# Point mutations in a minibinder against a Helicobacter periplasmic protein

Target, a periplasmic protein from Helicobacter (possibly one domain of it): MKTQFFLCVFVASVALYADHFGRFLENIYDELQMLNLSKEQEVALKGIIKNHHKFLRQWYSDSLANSEKMMKNFADSTLKNNTPEIARDKSLAIDKIDAEHRFMMSVYEILDANQRRIFSAKIKAKNKENKKLNKDRGFVKYRE

Starting binder, 73 residues: DVNLKADRAIERELESAAFAASQGGDPEELKRRALRVLDMEEENFDVDASEIRQALDDLDPSDGSEVRRILSM

This is the structural model for those sequences.
């Protein structure tokens, strides 16, 4: 049935877009592991993560429901437009972007001044390492 | 110490399960994947998922849209 094929392509495109933010968050997680968080900070971090998981469960449910609606519309031979579903899809994408940034900022906000200094130093060292690797390999901004 | 690898695994599994659901995946498999996410959340982040588990256990798994709705509880 071709309806499943269209749904698969549409959702795969959304999933690929969302994956860019997943890799960004992975980098911030690595640096956090090295900060020796207090017990109070660990409790706060668990709460922030738990709330973000609840957002993700809702977001994926809403995205799939909207994708299903779009596929039902395409199955209608009199389809004129999917304007409400496209608007919903854009709103969901914006919500996810906002939630990922809110999550990152919430995590950063639990850090004290010394932890933020250490965090910044680790990011600077990572950037310097990446710059050295690019220099050694002939950095190519305009390709690839 | 907060288990950040578990957080990453949960986010990846949510994305993967959503993709499988979009392909008209087996409802029993979708239910198993949902339960796996809940297991990881309960183990690592003190989530109380008992209400969600009960709703999934009561669900006829042939209805994939109900699985998605229950997960958003």
């Amino acid at each position: 049935m071709k309806t499943q094929f269209f749904l698969c392509v549409f959702v795969a495109s959304v999933a690929l877009y969302a994956d860019h933010f997943g890799r960004f968050l992975e980098n911030i997680y690595d640096e956090l592991q090295m900060l020796n968080l207090s017990k109070e900070q660990e409790v706060a971090l668990k709460g922030i993560i738990k709330n973000h998981h609840k957002f993700l469960r809702q977001w994926y449910s809403d995205s799939l429901a909207n994708s299903e609606k779009m596929m039902k519309n395409f199955a209608d031979s009199t389809l004129k437009n999917n304007t409400p579903e496209i608007a919903r899809d854009k709103s969901l994408a914006i919500d996810k972007i906002d939630a990922e940034h809110r999550f990152m900022m919430s995590v950063y906000e639990i850090l004290d001044a010394n932890q933020r200094r250490i965090f910044s130093a680790k990011i600077k060292a990572k950037n310097k390492e990446n710059k050295k690797l690019n220099k050694d390999r002939g950095f190519v901004k305009y390709r690839e | 110490d907060v288990n950040l690898k578990a957080d990453r695994a949960i986010e990846r599994e949510l994305e993967s399960a959503a993709f499988a659901a979009s392909q008209g995946g087996d409802p029993e498999e979708l239910k198993r994947r949902a339960l796996r996410v809940l297991d990881m959340e309960e183990e690592n982040f003190d989530v109380d998922a008992s209400e969600i588990r009960q709703a999934l256990d009561d669900l006829d798994p042939s209805d994939g849209s109900e699985v998605r709705r229950i997960l958003s509880m």

The site was a helical surface of the target. Its hydrophobic and aromatic residues included Y29, I49, H53, L56, Y60 and L64, accompanied by basic K46, K50 and R57 and acidic E26, D30, E42 and E68. The binder laid helix 1 along this surface, with further contacts from its N-terminus, helix 2 and the following loop, and helix 4.

All structures and outcomes here were computed, and none was measured experimentally.

## N44Y

The status of N44Y was diminished predicted affinity versus the starting design. Binder N44, in helix 2, had only grazed target K46, yet with tyrosine there the complex could not be modelled reliably. So marginal a contact did not explain the decline.

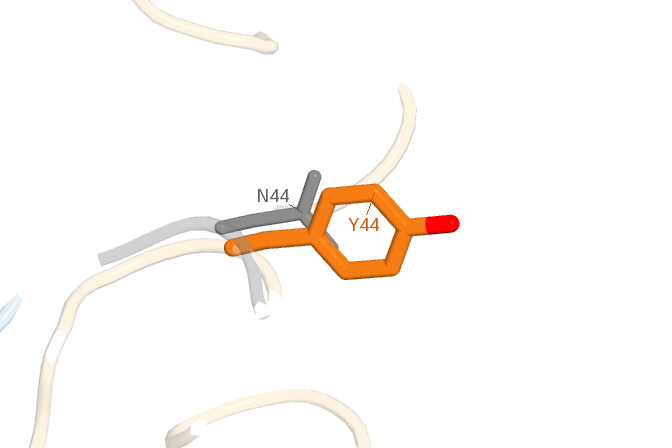
Close-up of N44Y, with the old side chain gray and the new one orange; target residues, blue in close-ups, were too distant to be drawn. These views use one predicted model apiece and draw its polar contacts as dashes; the text goes by what most predictions agree on, which may be fewer bonds.

## D46S

Predicted affinity following D46S, with the starting design as reference, decreased. Binder D46, in the loop after helix 2, had formed a salt bridge with target K46, and the mutant had no dependable placement. Serine is polar but neutral, so the missing charge was probably the cost.

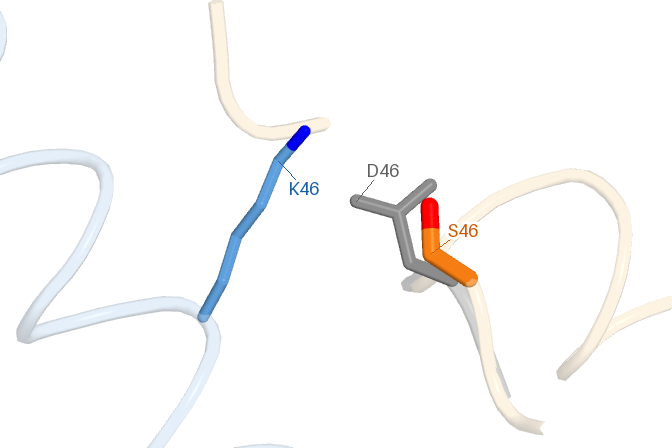
D46S, shown with target K46.

## F45Q

With F45Q, the binder was predicted to engage the target less readily than the starting design. F45, in helix 2, had rested against target I49 and H53. The mutant's position was uncertain, but a flexible, polar glutamine would be a poor substitute for a ring covering these side chains.

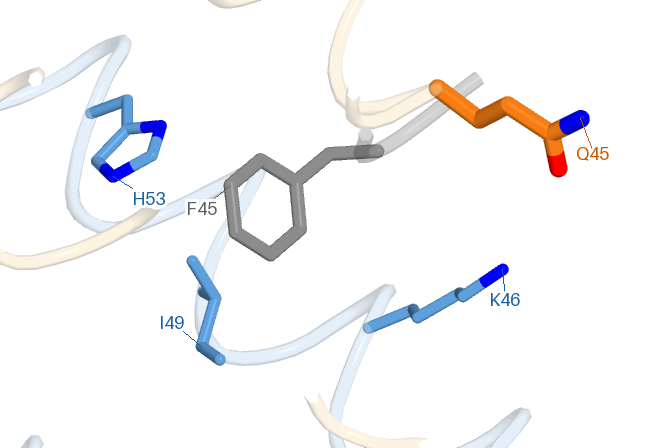
F45Q laid onto the earlier design's pose, with target K46, I49 and H53.

## Q23E

Modelled next was Q23E, which appeared to leave binding about where it started. Both glutamine and glutamate at this helix 1 position only brushed target Q4 and C8, so the new charge presumably had little to act on. Elsewhere, binder R68 lost a backbone hydrogen bond to target S61. The mutation was not kept.

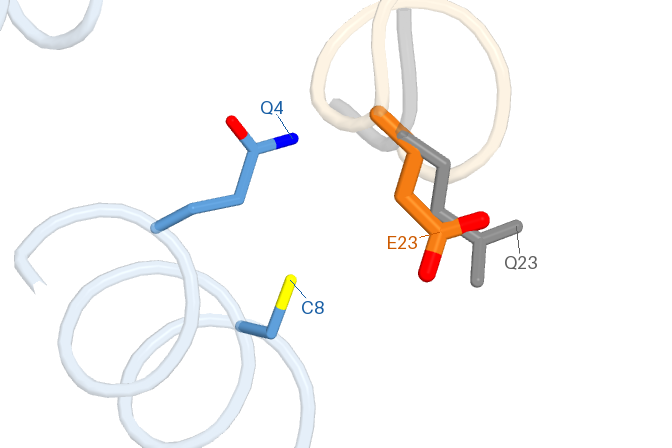
Q23E, shown with target Q4 and C8.

## F45E

The binder was changed by F45E, and the predicted outcome for binding was a decline from the start. As with glutamine, removing the ring that lay on target I49 and H53 left no trustworthy bound arrangement. Since neutral and charged replacements both fared worse, lost hydrophobic packing was the simplest reading.

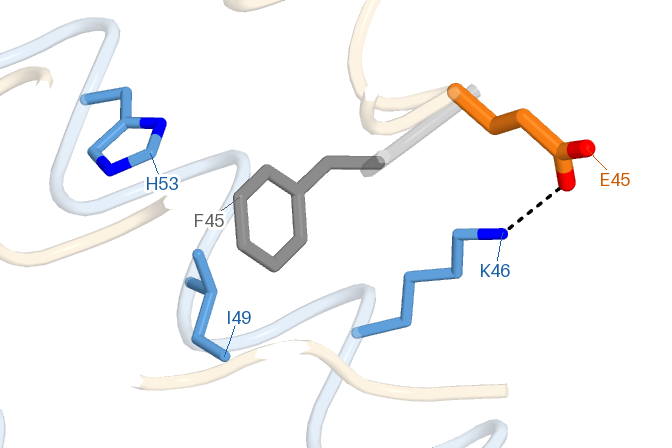
F45E, shown with target K46, I49 and H53.

## I52A

With I52A in place, the modelled binder plausibly bound worse than the starting design. Binder I52, in helix 3, had no persistent target contact, so the interface did not explain why the mutant could not be placed with confidence. The isoleucine may have supported the binder's own fold.

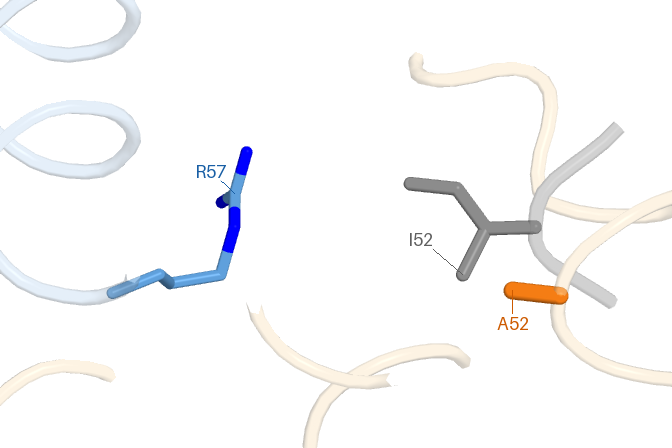
I52A, shown with target R57.

## S72G

The status of S72G was improved predicted affinity over the starting design. In helix 4, S72 had leaned on target Q58, whereas glycine only skimmed target R57, Q58 and S61. Neighbouring binder L71 gained packing against target R57, while binder E15 lost its contact with target Y60. Removing the side chain may have let L71 settle closer. This mutant became the best design so far.

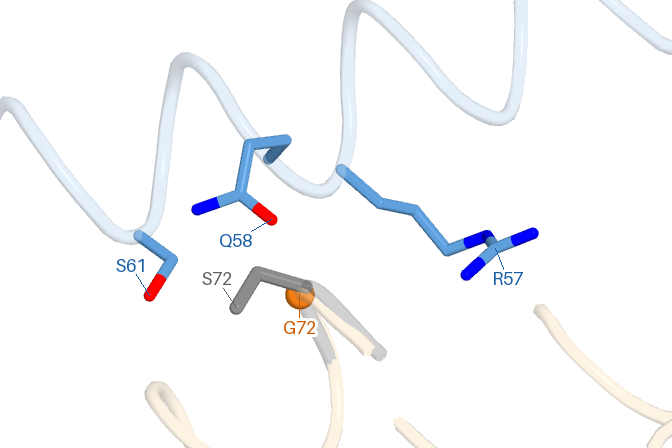
S72G, shown with target R57, Q58 and S61.

## L4R

Predicted affinity following L4R, with the S72G design as reference, decreased sharply. L4, early in helix 1, had nestled against target Y29 and Q33, and no reliable complex emerged with arginine. A long, charged side chain probably fitted badly where leucine had supplied compact, nonpolar contact.

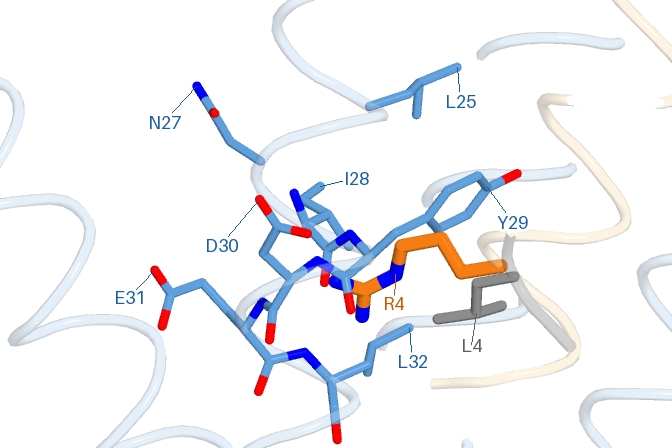
L4R laid onto the earlier design's pose, with target residues including Y29, D30 and L32.

## E41A

Carrying E41A, the binder was predicted to bind far less readily than the S72G design. E41, in helix 2, had lain against target R57 and formed a salt bridge with it. Alanine has neither the reach nor the charge, and the mutant's docking was uncertain, suggesting that this version of the binder depended on the pairing.

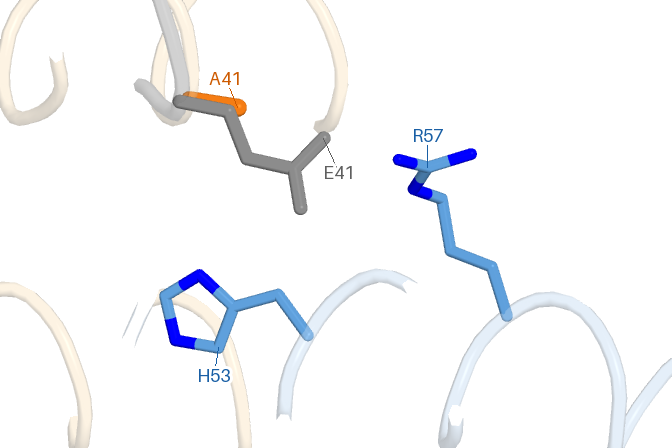
E41A laid onto the earlier design's pose, with target H53 and R57.

## D1K

The mutation modelled here was D1K, and it appeared to enhance binding over the S72G design. The binder's N-terminal aspartate had made a backbone hydrogen bond to target E42 while holding its own negative charge close by. Lysine kept the bond, and binder L4 gained contact with target L32. No new salt bridge appeared, so relief of repulsion was the likelier explanation. D1K was carried forward.

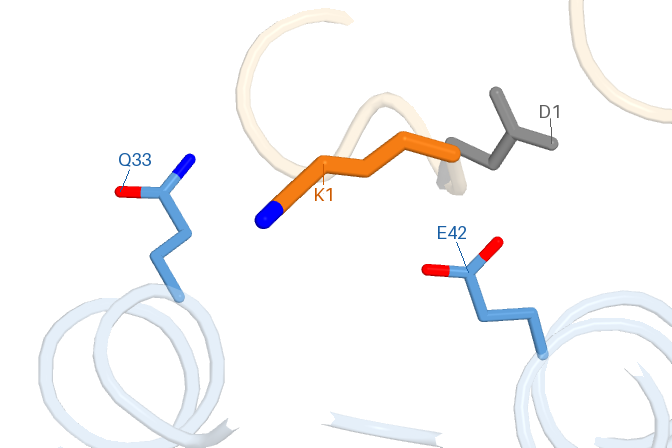
D1K, shown with target Q33 and E42.

## D7A

The next change was D7A, and the predicted outcome for binding was an improvement on D1K/S72G. In helix 1, D7 had hydrogen-bonded to target Y29 and H53 and packed against target Y29 and I49. Alanine kept only the packing, but binder E11, a turn along, now lay against Y29 and hydrogen-bonded to H53.

Binder V2 also gained a backbone hydrogen bond to target E42 and left target L45, while target H53 lost its hydrogen bond with binder E41 and its packing with binder F45. Alanine favors helices and avoids the cost of stripping water from a carboxylate, which may have outweighed these losses. D1K/D7A/S72G became the best design so far.

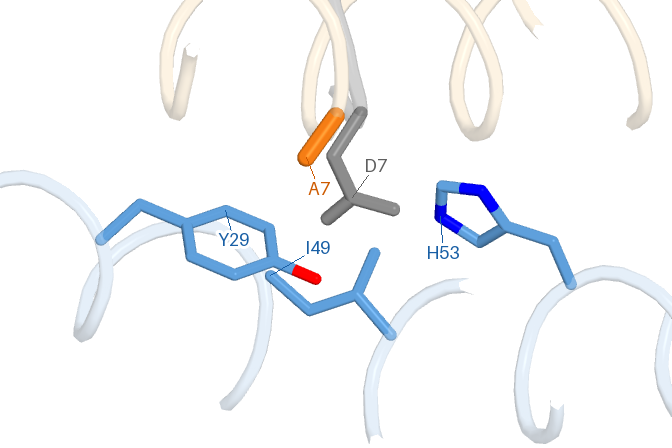
D7A, shown with target Y29, I49 and H53.

## E41A again

With E41A in this newer background, the modelled binder plausibly bound about the same as the best design so far. The salt bridge and packing with target R57 went, and alanine made no lasting contact. The interface after D1K and D7A had perhaps become secure enough to bear a loss that had earlier been severe. E41 was retained.

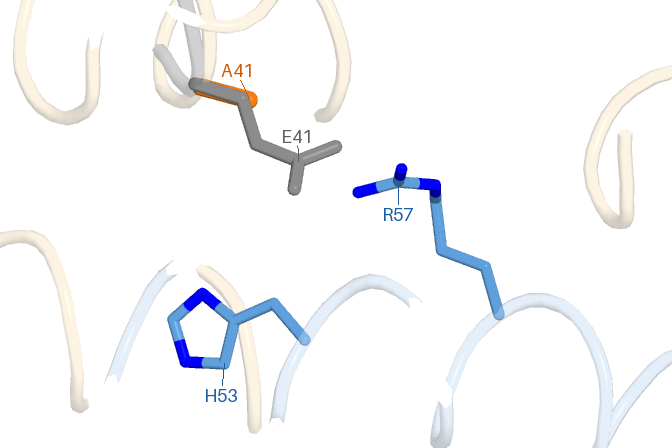
E41A, shown with target H53 and R57.

## R8G

For R8G, predicted affinity was roughly retained from the best design so far. Binder R8, in helix 1, had hydrogen-bonded to the backbone of target E26 and formed a salt bridge with target D30, while glycine merely grazed target Y29. Those polar links apparently added little net benefit, perhaps because water competed for them. The mutation was not kept.

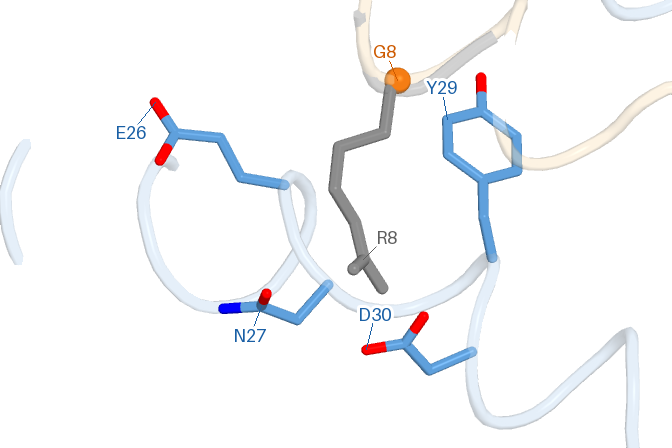
R8G, shown with target E26, N27, Y29 and D30.

## R8K

Predicted affinity following R8K, with the best design so far as reference, was maintained. Lysine preserved the salt bridge to target D30 and lay against target E26 and Y29, while binder V2 lost packing with target E42. Together with the glycine result, this suggested a tolerant position. Arginine stayed.

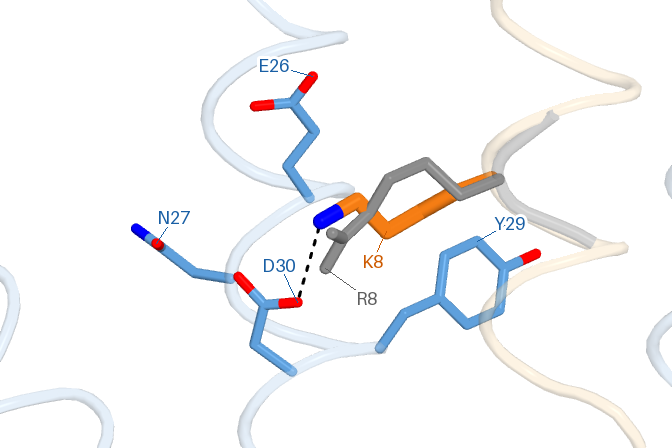
R8K, shown with target E26, N27, Y29 and D30.

## L14V

Bearing L14V, the binder was expected to bind much like the best design so far. Valine in helix 1 still reached target R57 and Y60, as leucine had, which probably accounted for the tie. Among other shifts, binder E41 and F45 regained contact with target H53, and F45 left target K46. The mutation was not adopted.

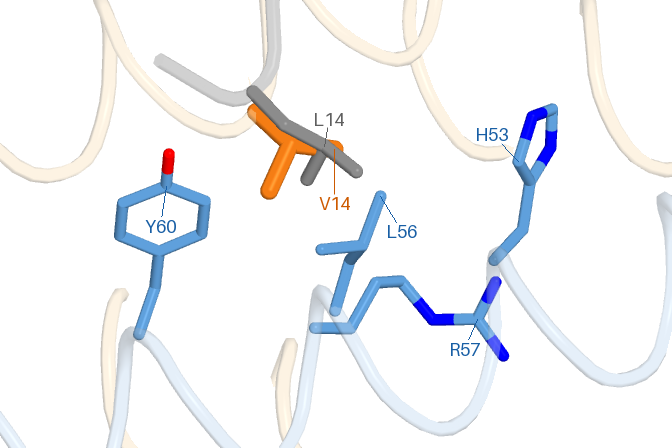
L14V, shown with target H53, L56, R57 and Y60.

## R68V

When R68V was modelled, it appeared to enhance binding over the best design so far. In helix 4, R68 had made a salt bridge with target E68, a backbone hydrogen bond to target S61 and contact with target L64. Valine gave up both polar links and sat against target Y60 and L64.

Binder E15 also regained target Y60, and binder E41 gained a hydrogen bond and packing with target H53. A compact hydrophobic group seemed to suit this patch better than a long, charged one. R68V was carried forward.

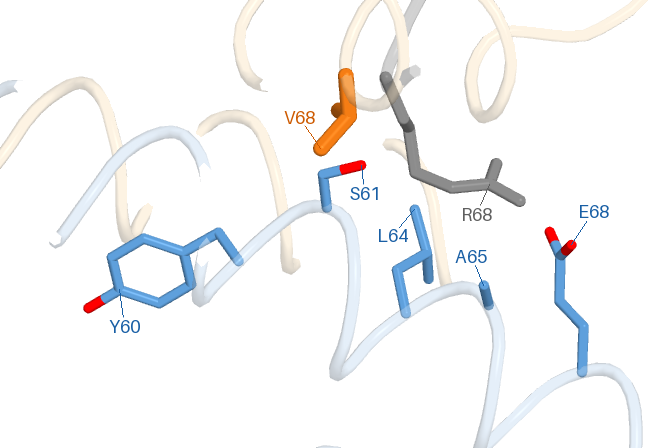
R68V, shown with target Y60, S61, L64, A65 and E68.

## R32A

The binder was changed by R32A, and predicted binding was essentially unchanged from the best design so far. Neither arginine nor alanine at this helix 2 position touched the target consistently, which fitted the result. The mutation was not kept.

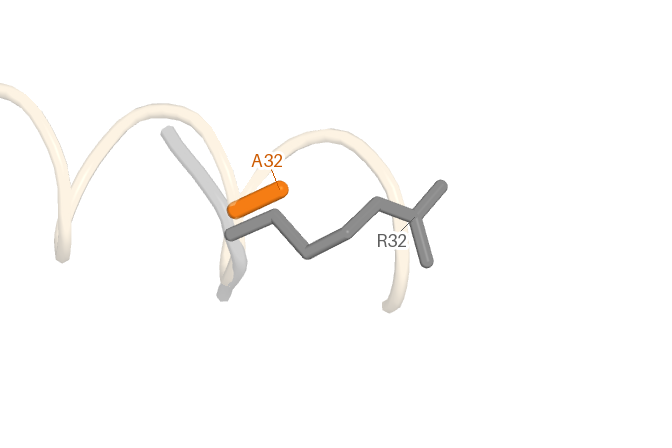
R32A, with no target residue near enough to be drawn.

## L14V again

With L14V added to the design carrying R68V, the modelled binder plausibly bound the same. Valine again preserved the contacts with target R57 and Y60. Binder A7 gained a backbone hydrogen bond to target H53, while binder R12 and V68 lost packing with target E26 and Y60, respectively. Leucine was retained.

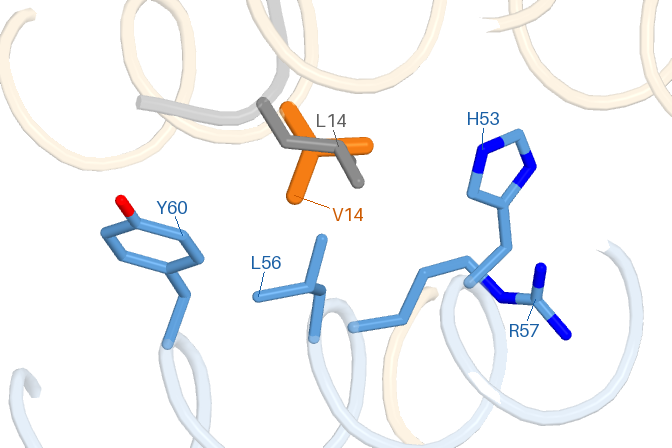
L14V, shown with target H53, L56, R57 and Y60.

## The resulting design and the target's preferences

The best design overall was D1K/D7A/R68V/S72G, predicted to bind far better than the start, with a confidently modelled interface.

Final sequence: KVNLKAARAIERELESAAFAASQGGDPEELKRRALRVLDMEEENFDVDASEIRQALDDLDPSDGSEVVRILGM

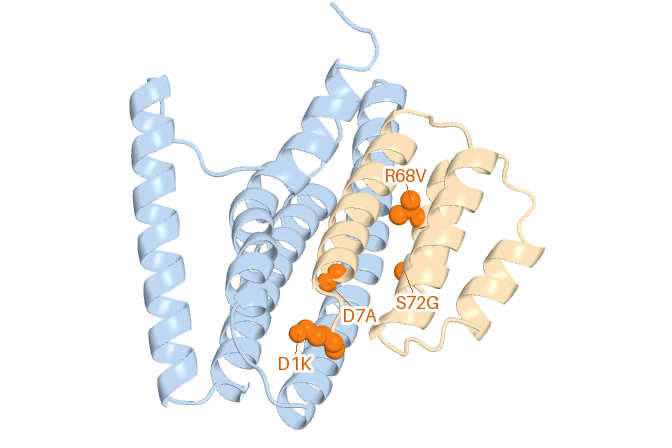
The whole final complex, with the target pale blue, the binder pale orange and the side chains that differ from the start as orange spheres.

The predictions favored nonpolar side chains along the target's hydrophobic surface: binder L4 against target Y29, L32 and Q33; a small A7 against target Y29 and I49; aromatic F45 over target I49 and H53; and compact V68 against target Y60 and L64. Leucine or valine served equally at binder position 14, and glycine was preferred to serine at 72.

Charge mattered selectively. The predictions favored acidic binder D46 opposite target K46, and lysine over aspartate at binder position 1, beside target E42. Binder E41's pairing with target R57 was critical in one background and dispensable in a later one, while binder positions 8, 23 and 32 tolerated the replacements tried.

The changes to avoid in the binder, by these predictions, were arginine at 4, polar replacements for F45 and loss of the charge at 46, along with tyrosine at 44 and alanine at 52, even though those last two positions had little contact with the target.